Editing a minibinder against a polyketide cyclase family protein

The starting design is a 63-residue minibinder with three helices and an acidic loop at its interface. Its target is an actinomycete protein of the polyketide cyclase / dehydrase and lipid transport family, possibly a single domain of it.

Target sequence: MERLDRDTVRLQVEATAESLYDLVSDVSRTPQWSPKVVSCSWLDGHTEAAVGARFLARNKERWLTWSNKPVVETTERGREFAFTRTEPGGGTIRWFYRFAPSGSGTIVEHGYEVLRPVPLALHVSLRVLLGIRDLRSDLHQNMTTSLGRLADIATTRPAQQAPTEPA

Starting design: MSLFEKVLEAAEDYLDEEEFEELLEELEELADEDYDDDDDDTLQPVLIAFAYAVKYERRFFRR

Backbone model:
Amino acid sequence: MERLDRDTVRLQVEATAESLYDLVSDVSRTPQWSPKVVSCSWLDGHTEAAVGARFLARNKERWLTWSNKPVVETTERGREFAFTRTEPGGGTIRWFYRFAPSGSGTIVEHGYEVLRPVPLALHVSLRVLLGIRDLRSDLHQNMTTSLGRLADIATTRPAQQAPTEPA
Amino acid sequence: MSLFEKVLEAAEDYLDEEEFEELLEELEELADEDYDDDDDDTLQPVLIAFAYAVKYERRFFRR
Repeated sequence: MERLDRDTVRLQVEATAESLYDLVSDVSRTPQWSPKVVSCSWLDGHTEAAVGARFLARNKERWLTWSNKPVVETTERGREFAFTRTEPGGGTIRWFYRFAPSGSGTIVEHGYEVLRPVPLALHVSLRVLLGIRDLRSDLHQNMTTSLGRLADIATTRPAQQAPTEPA
Repeated sequence: MSLFEKVLEAAEDYLDEEEFEELLEELEELADEDYDDDDDDTLQPVLIAFAYAVKYERRFFRR
């Protein structure tokens, strides 16, 4: 079977890199674009993104719920926001948003890198419980949806597709 | 069919022999770990319950 490894999606968005960074680093707004996220809130007295800050992410897919406490790793305004989280049953994934100026707007990259292998038990269980045949494809679709929603939030117009075309 | 049997059946169709053995080892390790009790988390308890079921079966059927 295909285990999680790494993936990224990209989209041209007609907004500044700084405004896009400010959106994604405000973790409380994450439910506005990320399909499975119900809520995010800072922990330990933090009120904004900072390296080492943790936030509580609550997730839901149909009747299944899960939570985790990601740790912020990168806060380069206008360039990269990234955090690391541990998955149910183990495994560690670094999630990121990257921004590069492009024409009158920004190329936004959103993706993940597996740092410690995600358990086979999670892959199999999600297949049985949610009918997810391929977790890599599911995450790719969720990331694609997230970027589309981010583009809509950041602008009043649909973002133009980057050179990579959907299959 | 029980949840345990459904997960094992899916695993046999989805995983090769080496991956299936890795799954069993993962589940034994998971069954031995402490976990945080969170009222809003329904996925982790399901994984833990499956891990215990597999650990029990392996103890009874080891050579």

The binder's first two helices lie against a largely hydrophobic target helix that runs from L120 to L129, and they also reach the target's M1 and R3. The acidic loop runs beside the target strand carrying L64, T65 and W66, and the third helix meets that strand and the target's P88.

Nothing here is measured in a lab: every structure and every effect is computed. Each variant carries one edit to the template, meaning the best design so far, and is compared with it.

1. Binder D41, in the acidic loop, rests against target W66. What does D41L do? The edit is predicted to be harmful, and the template stays. The variant cannot be placed reliably on the target, so its contacts are unknown. Leucine might seem a natural partner for tryptophan, but this loop may need a small polar residue to hold its shape or remain solvated.

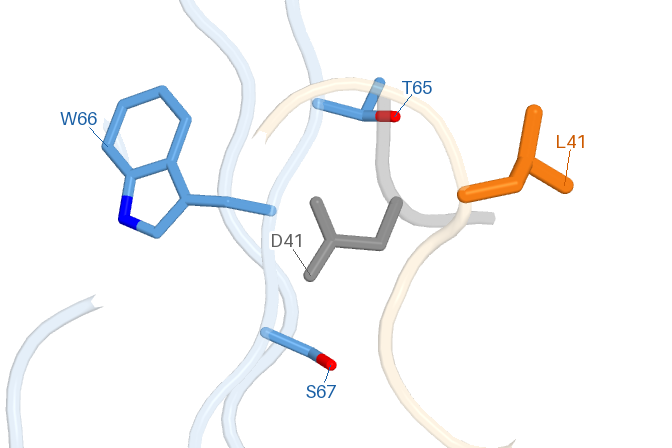
D41L near target T65, W66 and S67, with the old side chain gray, the new one orange and the target's residues blue. These views use one predicted model apiece and draw its polar contacts as dashes; the discussion ignores those that don't recur across predictions.

2. Binder L23, on the second helix, sits against target L120 and A121. How does L23D fare? The calculation strongly disfavors it, and no dependable binding arrangement emerges. The likely cause is the loss of a large nonpolar side chain from a hydrophobic patch, with the added cost of putting a charge where water has little access.

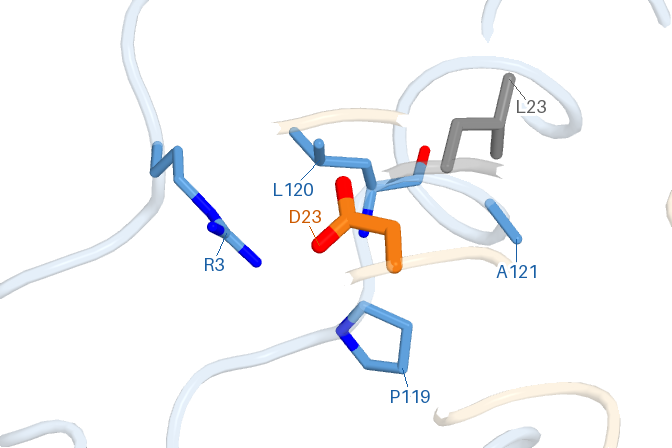
L23D laid onto the earlier design's pose, with target R3, P119, L120 and A121.

3. Binder E26, on the same helix, forms a salt bridge with target R3, touches P119 and L120, and hydrogen-bonds to the backbone of L120 and A121. What follows from E26D? It is computed to be unfavorable, and the variant's position on the target becomes uncertain. Aspartate keeps the charge but is one methylene shorter, so it probably cannot reach the backbone NH groups exposed at the start of the target helix.

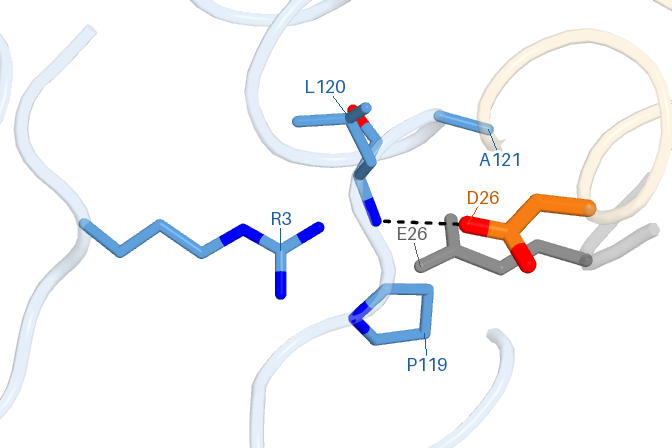
E26D with target R3, P119, L120 and A121.

4. In the loop, binder D40 makes a salt bridge with target R58, and its backbone hydrogen-bonds to target T65. What is the effect of D40Q? It is predicted to be harmless but no improvement, so the template stands. Glutamine keeps the backbone bond and lies against R58 without pairing charges, while binder L3 picks up target L129. The salt bridge seems to be worth little, as is common for ion pairs exposed to water.

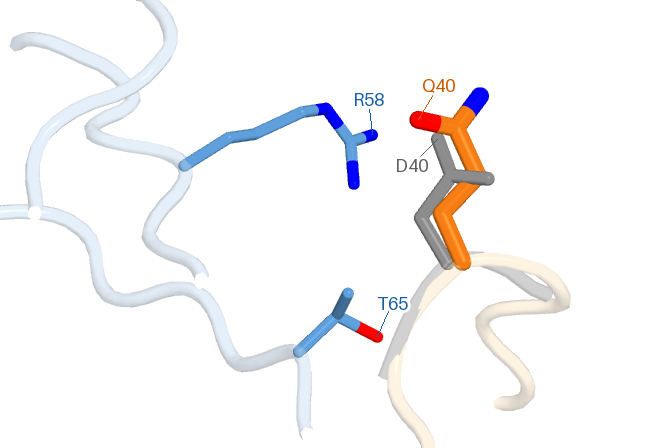
D40Q with target R58 and T65.

5. Binder L27, on the second helix, touches target A121. Does L27A change anything? The calculation finds almost no difference, and leucine stays. Alanine has no lasting contact with the target, which suggests that this position lies at the margin of the hydrophobic patch.

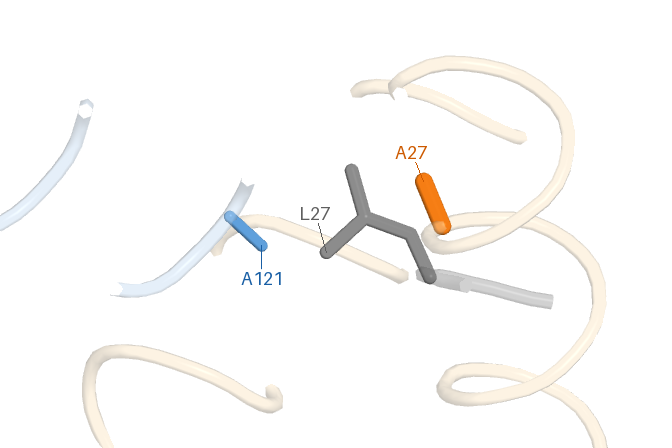
L27A with target A121.

6. Binder D38 is another loop residue paired with target R58. What happens with D38E? The edit is computed to be neutral and is not kept. The longer side chain forms a salt bridge with target K69 instead, and binder D41 gains hydrogen bonds to target S67. The loop appears able to trade one set of polar partners for another at little cost.

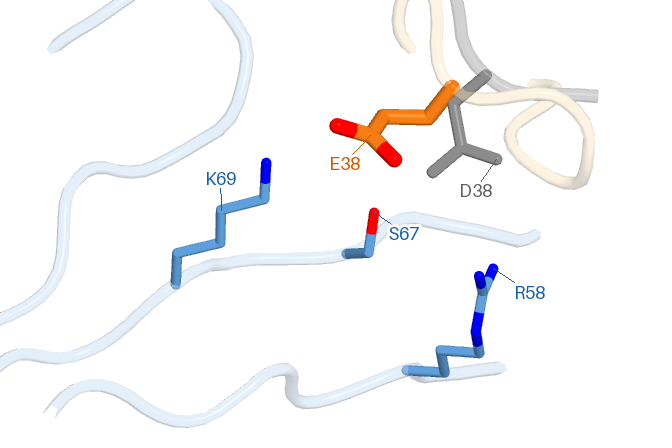
D38E with target R58, S67 and K69.

7. The template still has binder D38 and its salt bridge to target R58. How does D38Y compare? It is neither favored nor disfavored, and the template is unchanged. Tyrosine finds no regular partner on the target, while binder D41 again settles against target S67 and hydrogen-bonds to it. Taken with D38E, this suggests that position 38 needs neither a charge nor a particular size.

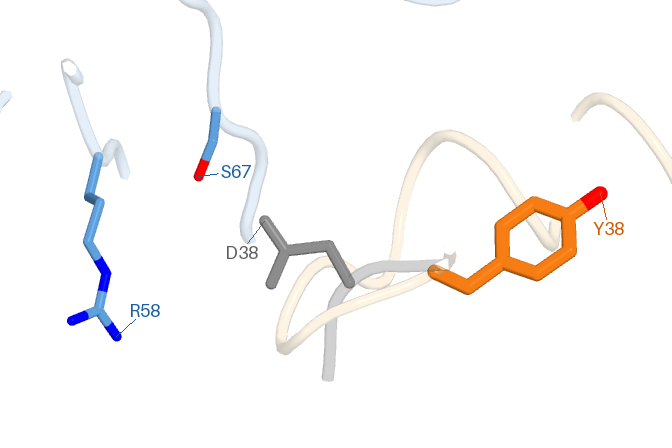
D38Y with target R58 and S67.

8. Binder V46, on the third helix, only grazes target L129. What comes of V46H? The calculation strongly favors it, and this variant becomes the template. Histidine lies against target L64, so its larger, flat ring may fill space beside the strand that valine leaves open. The interface also shifts elsewhere. Binder K6 meets target V128, binder D13 forms a salt bridge with target R127, and binder Y14 makes a backbone-to-backbone hydrogen bond with target M1. Meanwhile binder Y14, L15 and D40 lose their links to target R133, V124 and R58, respectively. The gain may owe as much to this reseating as to the ring's own contact.

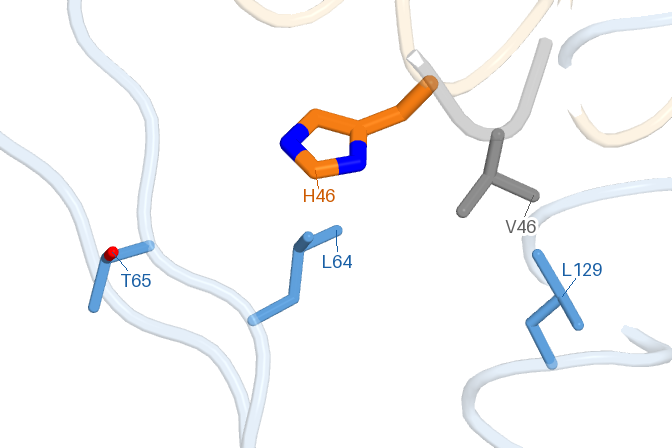
V46H with target L64, T65 and L129.

9. Binder E19, on the second helix, hydrogen-bonds to the backbone of target M1 and touches target L120. What does E19Q do to the new template? It is predicted to be harmful and is dropped. Glutamine keeps both contacts, but binder Y14 loses its backbone bond to target M1 and shifts toward V124 and R133, and binder T42 loses its bonds to the backbone of target S67. The local contacts do not explain the result. Possibly the negative charge matters, since the target's amino terminus and R3 are nearby.

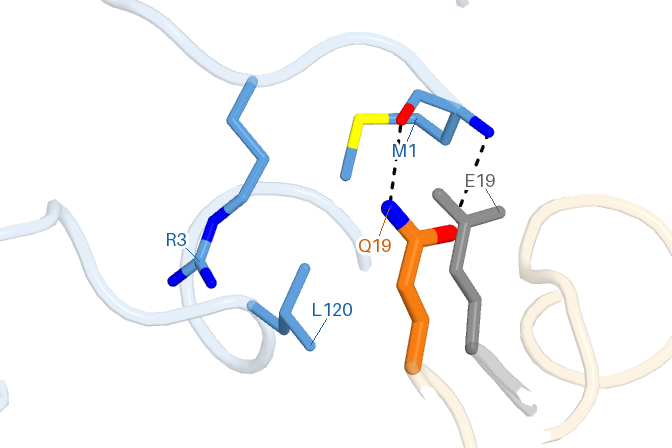
E19Q with target M1, R3 and L120.

10. In this template, binder L27 only brushes target A121. How is L27I judged? It is computed to be harmless, with no gain, so leucine remains. Isoleucine keeps no consistent contact with the target. As with alanine earlier, the shape of this side chain seems to matter little.

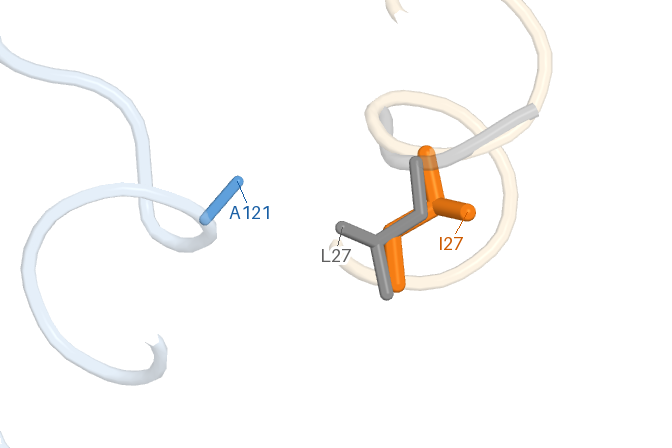
L27I with target A121.

11. Binder Y14, on the first helix, lies against target M1 and R127 and shares a backbone hydrogen bond with M1. What is the result of Y14A? The edit is predicted to be helpful, and it joins V46H in the template. Alanine keeps the backbone bond and gives up the ring's contacts, while binder L27 now rests on target A121. The contacts alone do not account for the gain, though removing a bulky ring may let the helices sit more comfortably on the target.

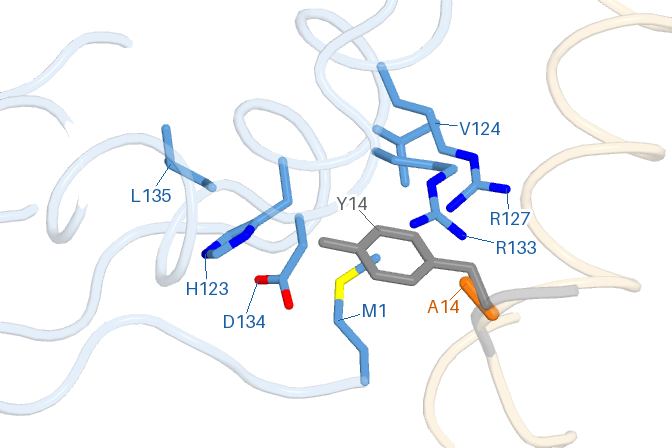
Y14A with target M1, H123, V124, R127, R133, D134 and L135.

12. Binder F50, on the third helix, covers target S125, V128 and L129. How does F50L turn out? It is disfavored by the calculation, and phenylalanine stays. Leucine reaches only S125. Binder H46 and L47 pick up target L129 and L122, but binder V7, A14 and D40 lose their links to target V124, M1 and R54, respectively. The broad aromatic ring probably spans this end of the target helix in a way that leucine cannot.

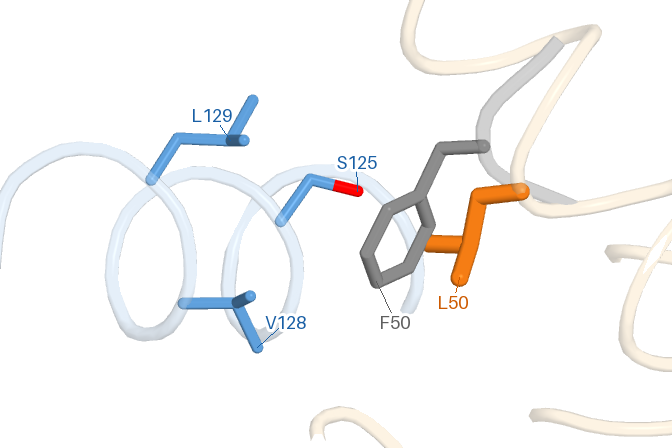
F50L with target S125, V128 and L129.

13. Binder E26 now touches target P119 and L120 and hydrogen-bonds to the backbone of L120 and A121, without its earlier salt bridge to R3. What about E26Q? The calculation treats it as about equal to the template, which is retained. Glutamine keeps the backbone bonds and the contact with P119, though it no longer leans on L120, and binder L47 loses target A121. Set beside E26D, this suggests that reach and the ability to accept hydrogen bonds count for more here than charge.

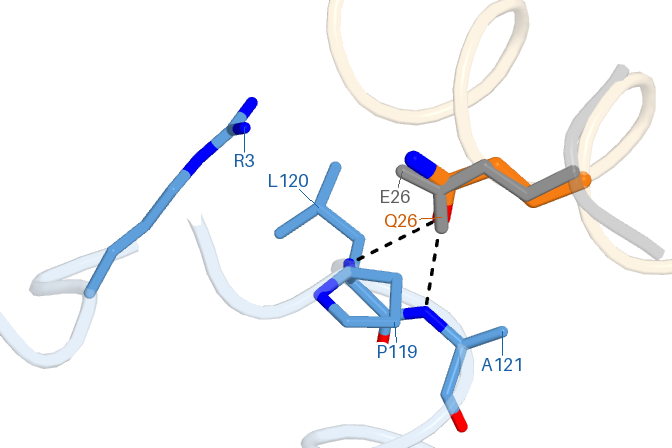
E26Q with target R3, P119, L120 and A121.

14. Binder T42, at the end of the loop, pairs backbone to backbone with target S67 and makes further hydrogen bonds to that residue's backbone and side chain. What does T42E bring? It is computed to be unfavorable and is not adopted. Glutamate preserves the backbone pairing but otherwise just lies against S67. Threonine's short side chain probably holds a hydroxyl, which can both donate and accept, just where the strand can use it.

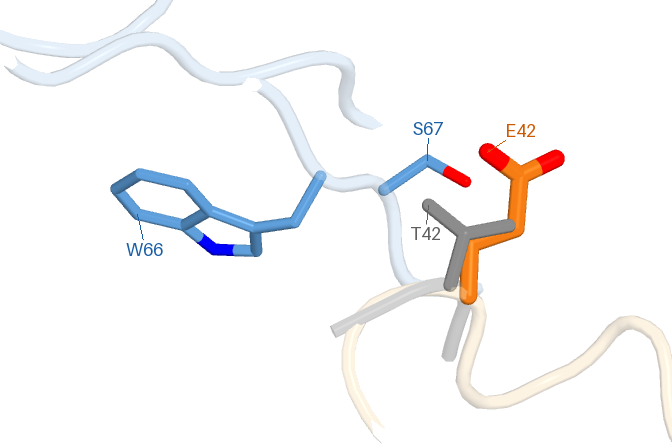
T42E with target W66 and S67.

15. Binder L30, on the second helix, makes only glancing contact with target G89 and A121. What is the outcome of L30A? The edit is predicted to be very harmful, and the variant has no reliable placement on the target. Such light contacts do not explain so large a loss. Leucine may instead support the binder's own core, holding the second and third helices in position.

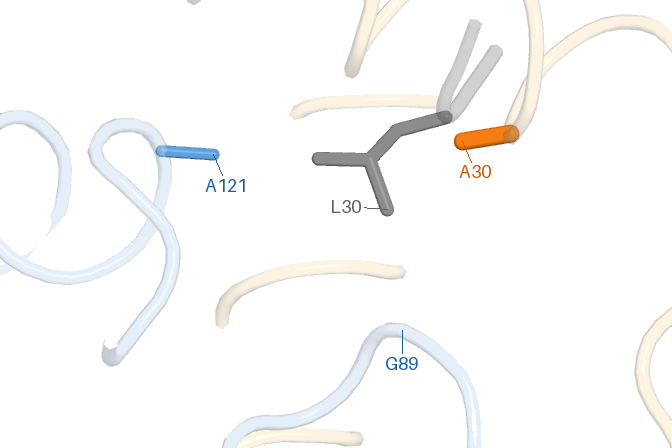
L30A with target G89 and A121.

16. Binder L23 now sits among target L120, A121 and V124. How does L23A perform? It is computed to be highly unfavorable, so leucine is kept. Alanine hardly reaches L120 and A121 and misses V124. The binder's first helix shifts too: L3, V7 and A11 find new hydrophobic partners, while K6, V7 and D13 lose target V128, V124 and R127, respectively. Since alanine adds no charge, this variant and L23D together point to a need for hydrophobic bulk.

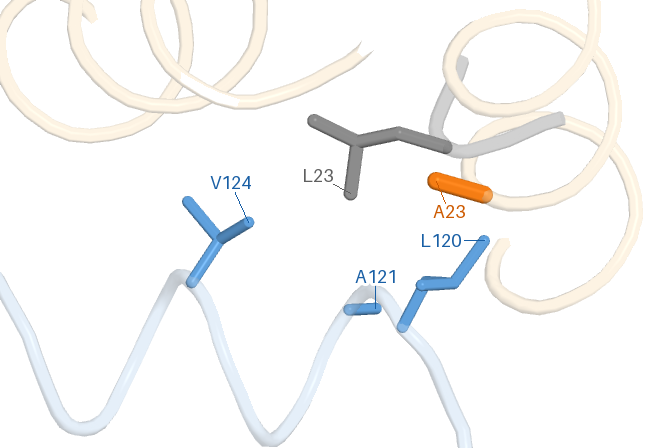
L23A with target L120, A121 and V124.

17. Binder E19 hydrogen-bonds to the backbone of target M1 and lies against M1 and L120. What happens with E19V? The calculation strongly disfavors it and yields no trustworthy arrangement of the complex, so the template holds. Valine is short, uncharged, unable to hydrogen-bond through its side chain and less suited to a helix. Glutamine, which lacks the charge but keeps the bond, costs less, so both features probably contribute.

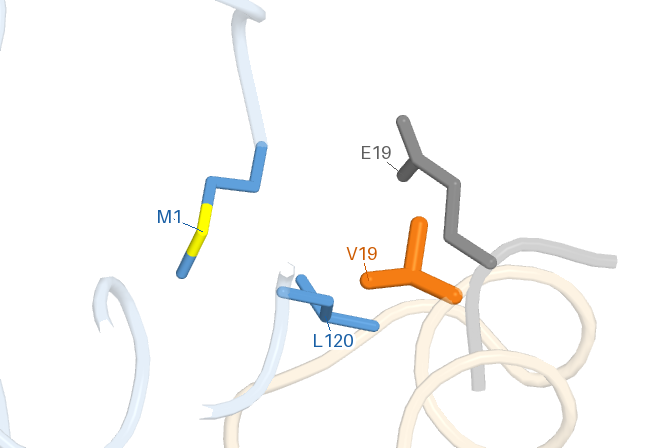
E19V with target M1 and L120.

The best design overall carries V46H and Y14A. The calculation favors it by a wide margin over the start and places it on the target with confidence.

Final design: MSLFEKVLEAAEDALDEEEFEELLEELEELADEDYDDDDDDTLQPHLIAFAYAVKYERRFFRR

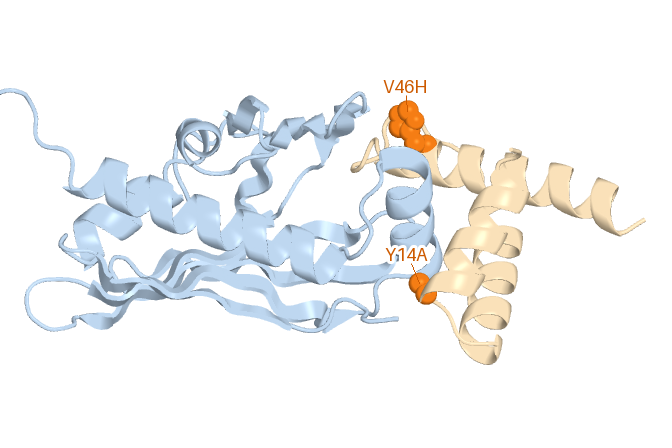
The whole final complex, with the target pale blue, the binder pale orange and the side chains that differ from the start as orange spheres.

The predictions favor a binder that covers the target helix from L120 to L129 with large nonpolar side chains: leucine at binder position 23 against target L120, A121 and V124, and phenylalanine at 50 across target S125, V128 and L129. They also favor histidine over valine at 46, beside target L64, and alanine over tyrosine at 14, where the backbone bonds to target M1. Leucine is preferred at 30, perhaps for the binder's own fold.

The favored polar contacts largely engage the target's backbone. Binder position 19 does best with glutamate next to target M1, position 26 with the reach of glutamate or glutamine at the start of the target helix, and position 42 with threonine against target S67. Positions 27, 38 and 40 tolerate the replacements tried, and the loop's salt bridges to target R58 appear dispensable. The calculations argue against shrinking the side chains at 23, 26, 30 or 50, putting a charge at 23, removing the charge at 19, or introducing leucine at 41 or glutamate at 42.